A binder for this site has to deal with two kinds of chemistry at once. The target, a DUF2171 domain-containing protein from Deinococcus, presents strands with greasy side chains right beside loops rich in aspartate. How does a nanobody cover the first without stranding the charges of the second? The structures here are computed, and every effect on binding is a model's prediction, not a bench measurement.

The target sequence is: MELDNDLVSGLPIICADDFIHGHAESVESEYLVTTPMEDGQRHFIPLNVVDHVDDGVYLNITSDELQQLL

The starting nanobody is: QVQLVETGGGLVQAGGSLRLSCVASGGFSNTYYIGWFRQAPGKERDFVAGIKISDGSTYYQDSVKGRFTISRDNAKNTVYLQMNSLKPEDTAVYYCKALVLVGPGPQRVTTVWGRGTLVTVSS

Predicted complex (target, then binder):
């Protein structure tokens, strides 16, 4: 999947179970980088779990599965 | 429950303009994003433009940047898509879509679609 920073910046990150996991800020290497989360940390999400991008960055894994990955 | 109604579709010559409207019944109070998708015959439904309700941030498919403008009028619970410099390739059924926040606690969304409005651009 080919993504760039302008395409994803500011979009909600939506898990397969419809939970929002913050907002996308950039793509760095093979990771989608979030804006700072409630804990003040940025999260790095592997691009291979991104299903598609349109009005959000949709992941093919659930919120719980994502937490196991991070 | 939010319902979306699109208006403003029609037949227009290439180079012309149309303005689509999407009225959200019940208002925007729990709406996270609202935007436009389009589906040409034999194609999948594609994103066109969207707006984040809380801060007004806008997002556009590359093929429409500079030609289309999404905006909102909170008093009328309406999102607009101004389409300028229309091309035959813009011919499609245009759908309004809302991402609606559900429940307290960790934010979840659900999807609401409008019925669509046909835009035909003749050469």
């Amino acid at each position: 999947m080919e993504l760039d920073n302008d395409l994803v910046s500011g979009l909600p990150i939506i898990c397969a179970d419809d939970f929002i996991h913050g907002h996308a800020e950039s793509v760095e290497s093979e990771y989608l980088v979030t804006t700072p989360m409630e804990d003040g940390q940025r999260h790095f999400i592997p691009l291979n779990v991104v299903d598609h991008v349109d009005d959000g960055v949709y992941l093919n894994i659930t919120s719980d599965e994502l937490q196991q990955l991070l | 429950q939010v319902q979306l109604v699109e208006t403003g579709g029609g037949l227009v010559q290439a180079g012309g303009s149309l303005r689509l409207s999407c009225v959200a019944s019940g208002g925007f109070s729990n709406t996270y994003y609202i935007g436009w998708f389009r589906q040409a015959p034999g194609k999948e439904r594609d994103f066109v433009a969207g707006i984040k309700i809380s801060d007004g941030s806008t997002y556009y498919q590359d093929s429409v940047k500079g030609r289309f403008t999404i905006s909102r009028d909170n008093a009328k619970n309406t999102v607009y898509l101004q389409m300028n410099s229309l091309k035959p390739e813009d011919t499609a059924v245009y759908y309004c879509k809302a991402l609606v926040l559900v429940g307290p606690g960790p934010q979840r969304v659900t999807t609401v679609w409008g019925r669509g409005t046909l835009v035909t651009v003749s050469s």

Residues are numbered sequentially along each chain, without an antibody numbering scheme. At the outset, the nanobody's CDR1 lies against the target's Pro12 and His23, its CDR3 pairs backbones with the target's Asp18 and Ile20, and its framework residues Phe37 and Phe47 rest on the target's Asp54 and Asp55. Each mutant is made from, and compared with, the best design so far, called the template.

What happens when the nanobody takes Lys52Glu, Tyr59Lys, Leu101Asn and Arg108Tyr together? The mutant is predicted to impair binding severely. In CDR2, Lys52 grazes the target's His23 and Tyr59 rests on its Leu11; in CDR3, Leu101 brushes its Ile20 and Arg108 lies on its Asp18 and Phe19. The mutant has no reliable pose. Losing net positive charge near an acidic surface may hurt, but no single mutation can be blamed.

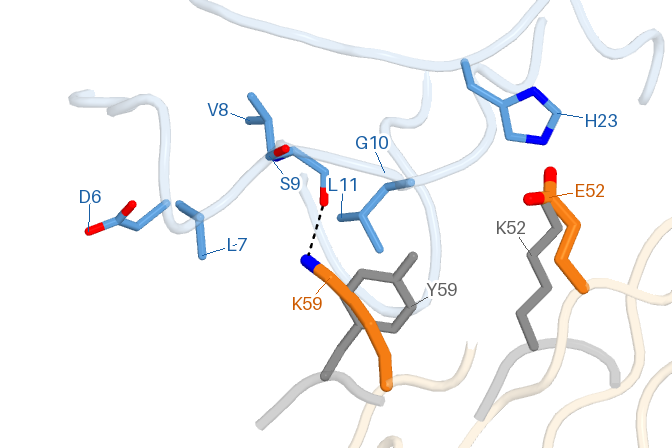
Tyr59Lys and Lys52Glu near the target's Gly10, Leu11 and His23, with old side chains gray, new ones orange and target residues blue. Each close-up shows one of several predicted models, with close polar atoms joined by dashes; the text goes by what most predictions agree on, which may be fewer bonds.

How about Leu99Asp with Arg108Met, both in CDR3? This pair, too, is predicted to impair binding greatly. Leu99 sits against the target's Asp55, so an aspartate there could bring like charges together, while methionine removes the positive charge beside the target's Asp18. With no dependable pose, both explanations remain inferences.

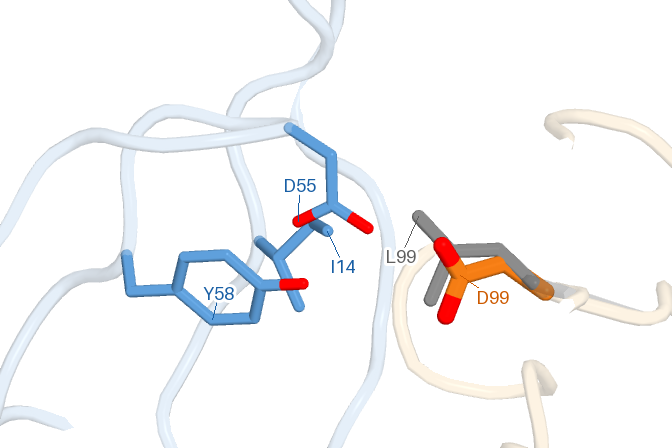
Leu99Asp laid onto the template's pose, with the target's Ile14, Asp55 and Tyr58.

Can arginine stand in for lysine in CDR3, as Lys97Arg? The swap is predicted to impair binding. Lys97 forms a salt bridge with the target's Asp55 and a hydrogen bond with its Tyr58, whereas the mutant cannot be placed with confidence. Since the charge is preserved, the broader guanidinium group is probably a poorer fit.

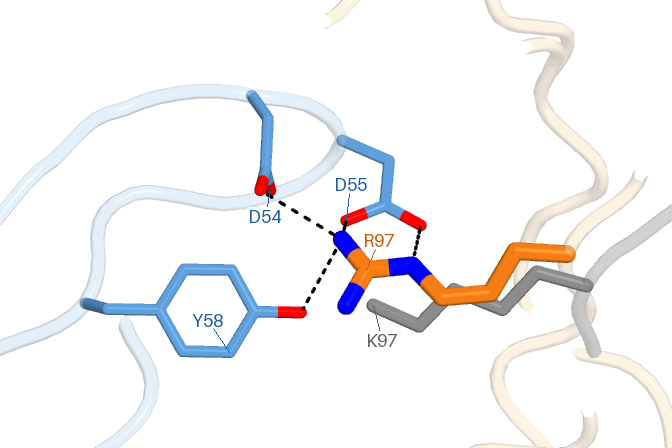
Lys97Arg beside the target's Asp54, Asp55 and Tyr58.

What does a larger ring in CDR1, Tyr33Trp, do? It is predicted to improve binding. The tyrosine touches the target's Pro12 and hydrogen-bonds to the backbone of its Gly10. Tryptophan keeps the proline contact and instead reaches the target's His23, with both packing and a hydrogen bond. The pose shifts, taking the nanobody's Phe37 and Phe47 off the target's Asp54 and onto its Leu11, plausibly a better partner for nonpolar rings. This mutant becomes the template.

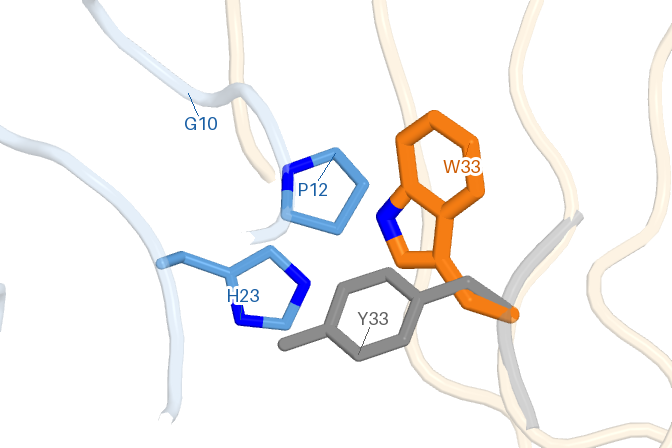
Tyr33Trp with the target's Gly10, Pro12 and His23, the old binder laid onto the new pose.

What if Tyr32Gln, Trp33Tyr, Tyr59Leu and Gln107Tyr arrive at once? Together they are predicted to impair binding. In the template, the nanobody's Tyr32, Trp33 and Tyr59 all contact the target's His23, and Gln107 pairs with the backbone of its Ile20. No convincing pose emerges for the mutant. Undoing the tryptophan likely contributes, though the other mutations may as well.

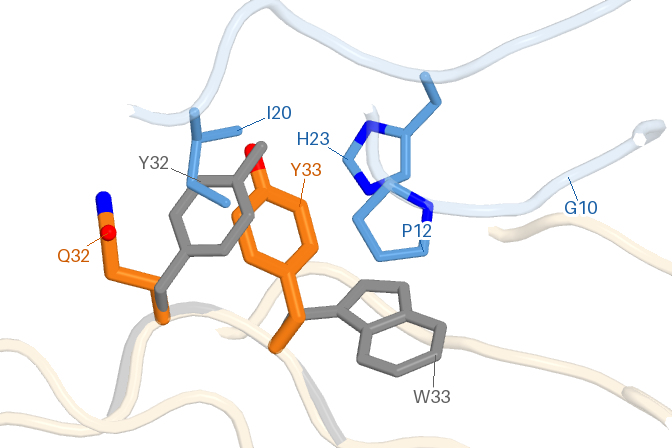
Trp33Tyr and Tyr32Gln laid onto the template's pose, near the target's Gly10, Pro12, Ile20 and His23.

And Tyr32Glu on its own, in CDR1? The model predicts that it impairs binding. The tyrosine covers the target's Ile20 and His23; the glutamate hydrogen-bonds to that histidine and touches Pro12 instead. The pose moves, and the nanobody's Trp33 loses its packing on the target's Pro12 and His23 while its Phe37 slips from Leu11 back to Asp54. That rearrangement may be the real cost.

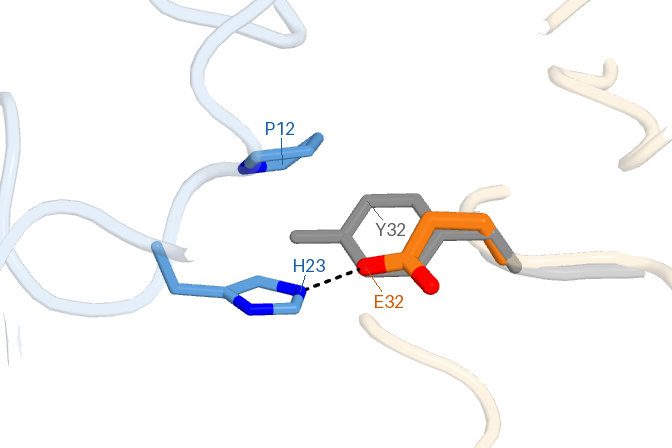
Tyr32Glu with the target's Pro12 and His23, the old binder laid onto the new pose.

How does the nanobody fare with Tyr59Gly and Thr111Arg? The pair is predicted to impair binding sharply. Glycine deletes a ring that lies on the target's Gly10 and His23 and hydrogen-bonds to the latter. Arginine adds bulk in CDR3, where threonine only skims the target's Asp55. Either could explain why no trustworthy pose is found.

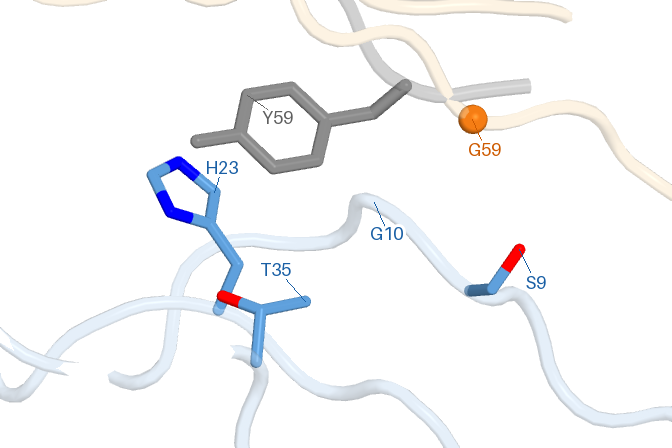
Tyr59Gly near the target's Ser9, Gly10, His23 and Thr35.

What comes of combining Trp33Tyr, Tyr59Trp, Lys97Arg and Arg108His? These family-preserving swaps are predicted to impair binding heavily. They alter the nanobody's rings around the target's His23, its salt bridge to Asp55, and the arginine that now hydrogen-bonds to the backbone of the target's Asp17. The pose becomes uncertain. Both Tyr33 and Arg97 have already scored below their alternatives in single mutants, which may account for part of the loss.

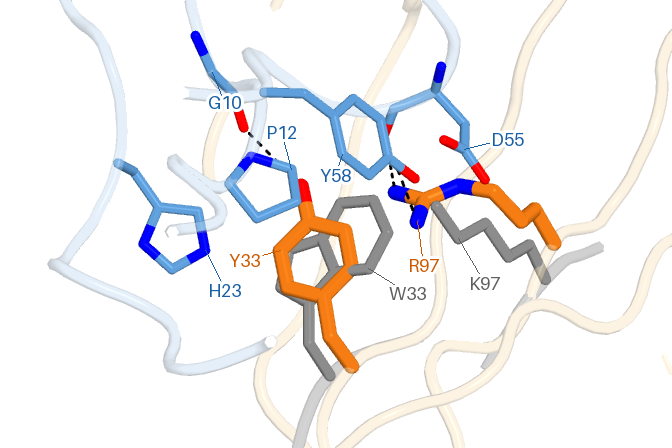
Lys97Arg and Trp33Tyr with the target's Gly10, Pro12, His23, Asp55 and Tyr58.

What about Lys52Ile, in CDR2? A large impairment of binding is predicted. Lys52 has no consistent contact with the target in this template, and the mutant has no reliable pose, so contacts do not explain it. The lysine may offer longer-range attraction to an acidic target or support its own loop.

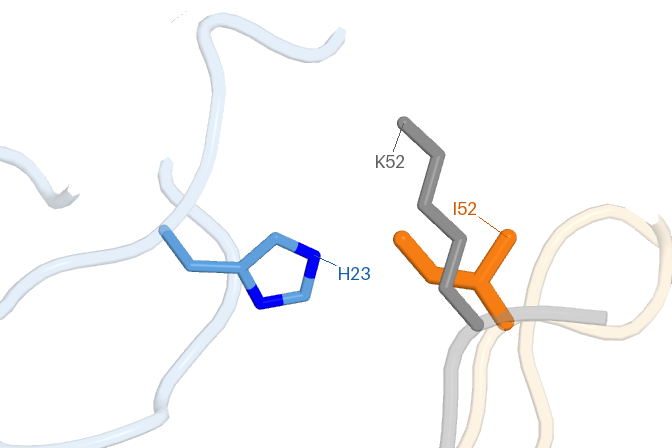
Lys52Ile near the target's His23.

Does a more hydrophobic set, Tyr59Leu, Lys97Ile, Gln107Val and Arg108Phe, suit the site? It is predicted to impair binding by a wide margin. These side chains cannot make the template's hydrogen bonds to the target's His23 and Asp17, or its salt bridge to Asp55, and the model settles on no pose. Leaving polar groups without partners is a plausible cause.

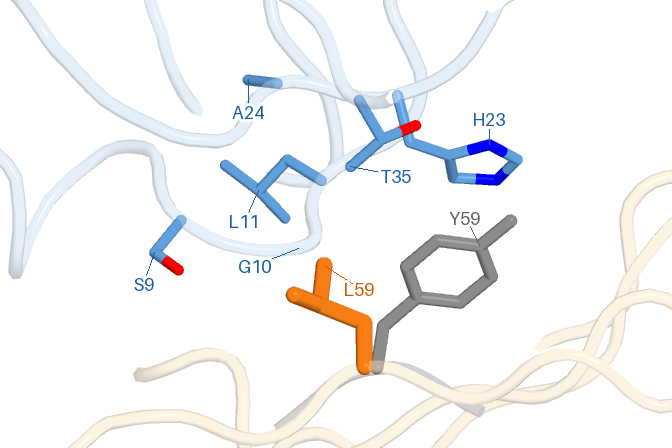
Tyr59Leu laid onto the template's pose, near the target's Gly10, Leu11 and His23.

What does Leu99Phe do in CDR3? It is predicted to impair binding. Leucine touches the target's Pro12, and phenylalanine extends that contact to Ile14 and Asp55. However, the nanobody's Lys97 loses its hydrogen bond to the backbone of that aspartate. In this template, the extra packing apparently does not pay for the disturbance.

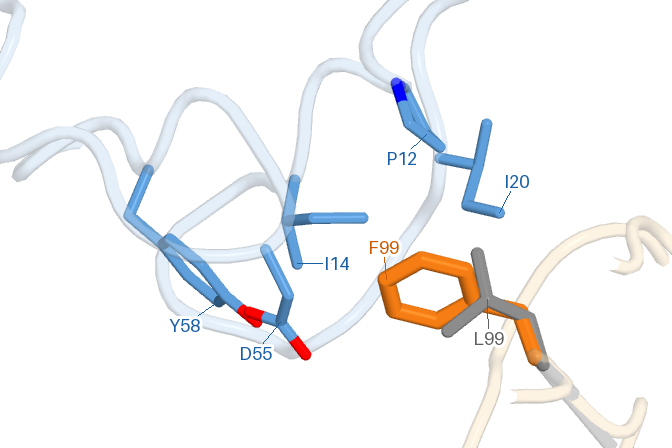
Leu99Phe among the target's Pro12, Ile14, Ile20, Asp55 and Tyr58.

How do Tyr32Leu, Leu99Gly, Pro106Tyr and Arg108Ser work out? The combination is predicted to impair binding drastically. Pro106 has no lasting contact to lose, but the other mutations shrink side chains that meet the target's Ile20, His23, Pro12 and Phe19. Lost packing is a reasonable guess, with no firm pose to check it against.

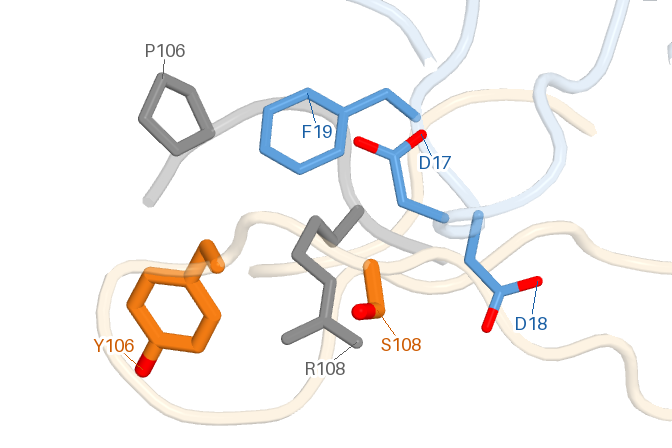
Arg108Ser and Pro106Tyr laid onto the template's pose, by the target's Asp17, Asp18 and Phe19.

What is the effect of Thr111Glu, toward the end of CDR3? It is predicted to impair binding markedly. The threonine sits just within reach of the target's Asp55, and the mutant lacks a credible pose. Repulsion between carboxylates is a likely reason, although the earlier mutant containing Arg111 leaves open that length matters too.

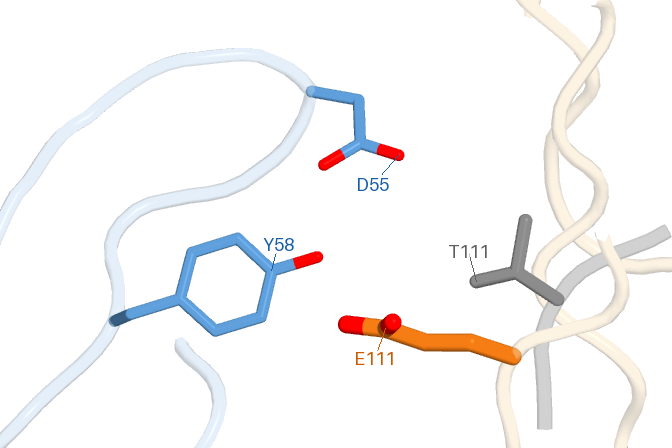
Thr111Glu near the target's Asp55 and Tyr58.

And Gln107Met, in the middle of CDR3? This mutation is predicted to improve binding. Glutamine contributes a backbone hydrogen bond to the target's Ile20. Methionine keeps that bond and also lays its side chain against the isoleucine, probably because a flexible, nonpolar chain suits that neighbor better than an amide does. The template now includes Met107.

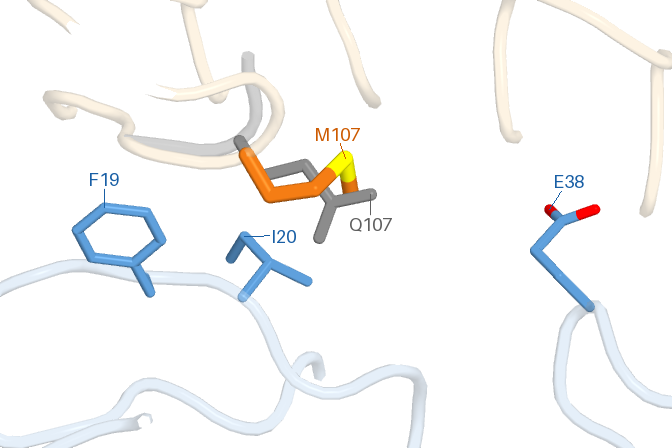
Gln107Met with the target's Phe19, Ile20 and Glu38.

How does Lys52Ile behave on this template? Once more, it is predicted to impair binding severely. The lysine still lacks a steady partner on the target, and the mutant again has no secure pose, so the contacts offer no explanation.

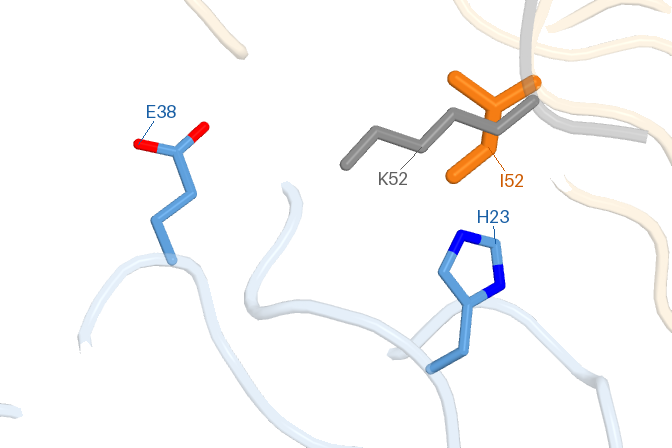
Lys52Ile near the target's His23 and Glu38.

What follows from Val102Gln and Pro106Glu in CDR3? The two are predicted to improve binding. Neither original residue holds a steady contact, and their replacements only graze the target's Asp18 and Phe19, respectively. Nearby, the nanobody's Met107 gains packing on the target's Phe19, and its Arg108 on Asp17. The loop may be settling more closely, though neither mutation can claim the credit alone. Both are carried forward.

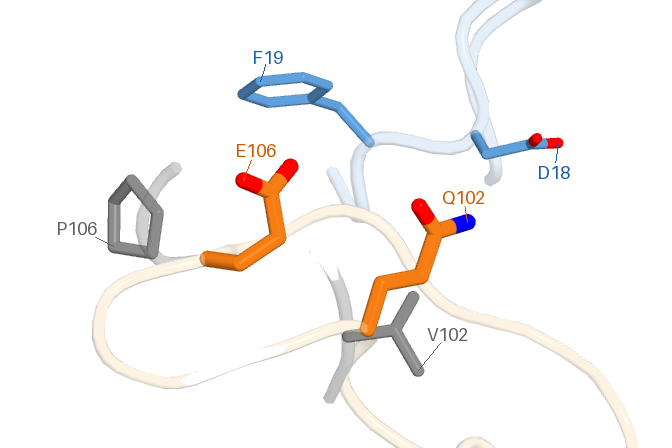
Val102Gln and Pro106Glu beside the target's Asp18 and Phe19.

What happens with Phe28Ile, Tyr32Glu, Leu99Phe and Thr111Asn together? The set is predicted to improve binding, and it becomes the template. Position 28 in CDR1 makes no steady contact before or after. Glu32 preserves the tyrosine's packing on the target's Ile20 and its hydrogen bond to His23, Phe99 spreads from the target's Pro12 to Ile14 and Asp55, and Asn111 skims its Asp55 and Tyr58. The nanobody's Lys52 now packs on the target's His23 as Tyr59 leaves it, and Lys97 again loses its hydrogen bond to the Asp55 backbone. Tyr32Glu and Leu99Phe were each unfavorable alone on an earlier template, so their effects seem to depend on context.

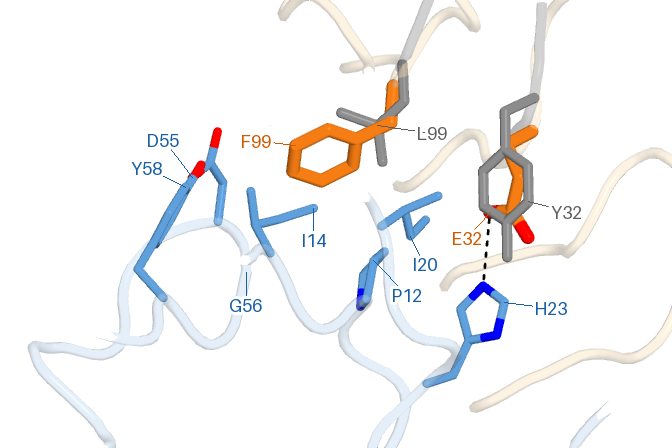
Leu99Phe and Tyr32Glu with the target's Pro12, Ile14, Ile20, His23 and Asp55.

That mutant is the best design overall, with a confidently modelled interface and far better predicted binding than the start. It carries Phe28Ile, Tyr32Glu, Tyr33Trp, Leu99Phe, Val102Gln, Pro106Glu, Gln107Met and Thr111Asn.

Its sequence is: QVQLVETGGGLVQAGGSLRLSCVASGGISNTEWIGWFRQAPGKERDFVAGIKISDGSTYYQDSVKGRFTISRDNAKNTVYLQMNSLKPEDTAVYYCKAFVLQGPGEMRVTNVWGRGTLVTVSS

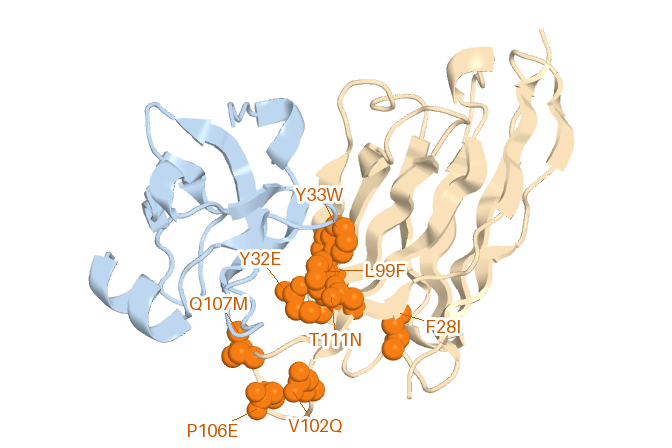
The final complex, with the target pale blue, the binder pale orange and side chains that differ from the start as orange spheres.

So what does this target want? The predictions favor nonpolar cover for its greasy residues: the nanobody's Trp33 on Pro12 and His23, Phe37 and Phe47 on Leu11, and Met107 on Phe19 and Ile20, with positions 107 and 109 pairing backbones with the target's Ile20 and Asp18. For the target's acidic loops, they favor the nanobody's Lys97 at Asp55, where even arginine falls short, while its framework Arg45 forms a salt bridge with Asp54.

They also favor keeping the nanobody's Lys52 and, less certainly, its Tyr59 and Arg108, which were changed only alongside other residues. Its Glu32 and Phe99 are supported only in combination. What the predictions disfavor is adding acidic side chains near the target's Asp55, or trading the nanobody's positive charges at the interface for hydrophobic ones.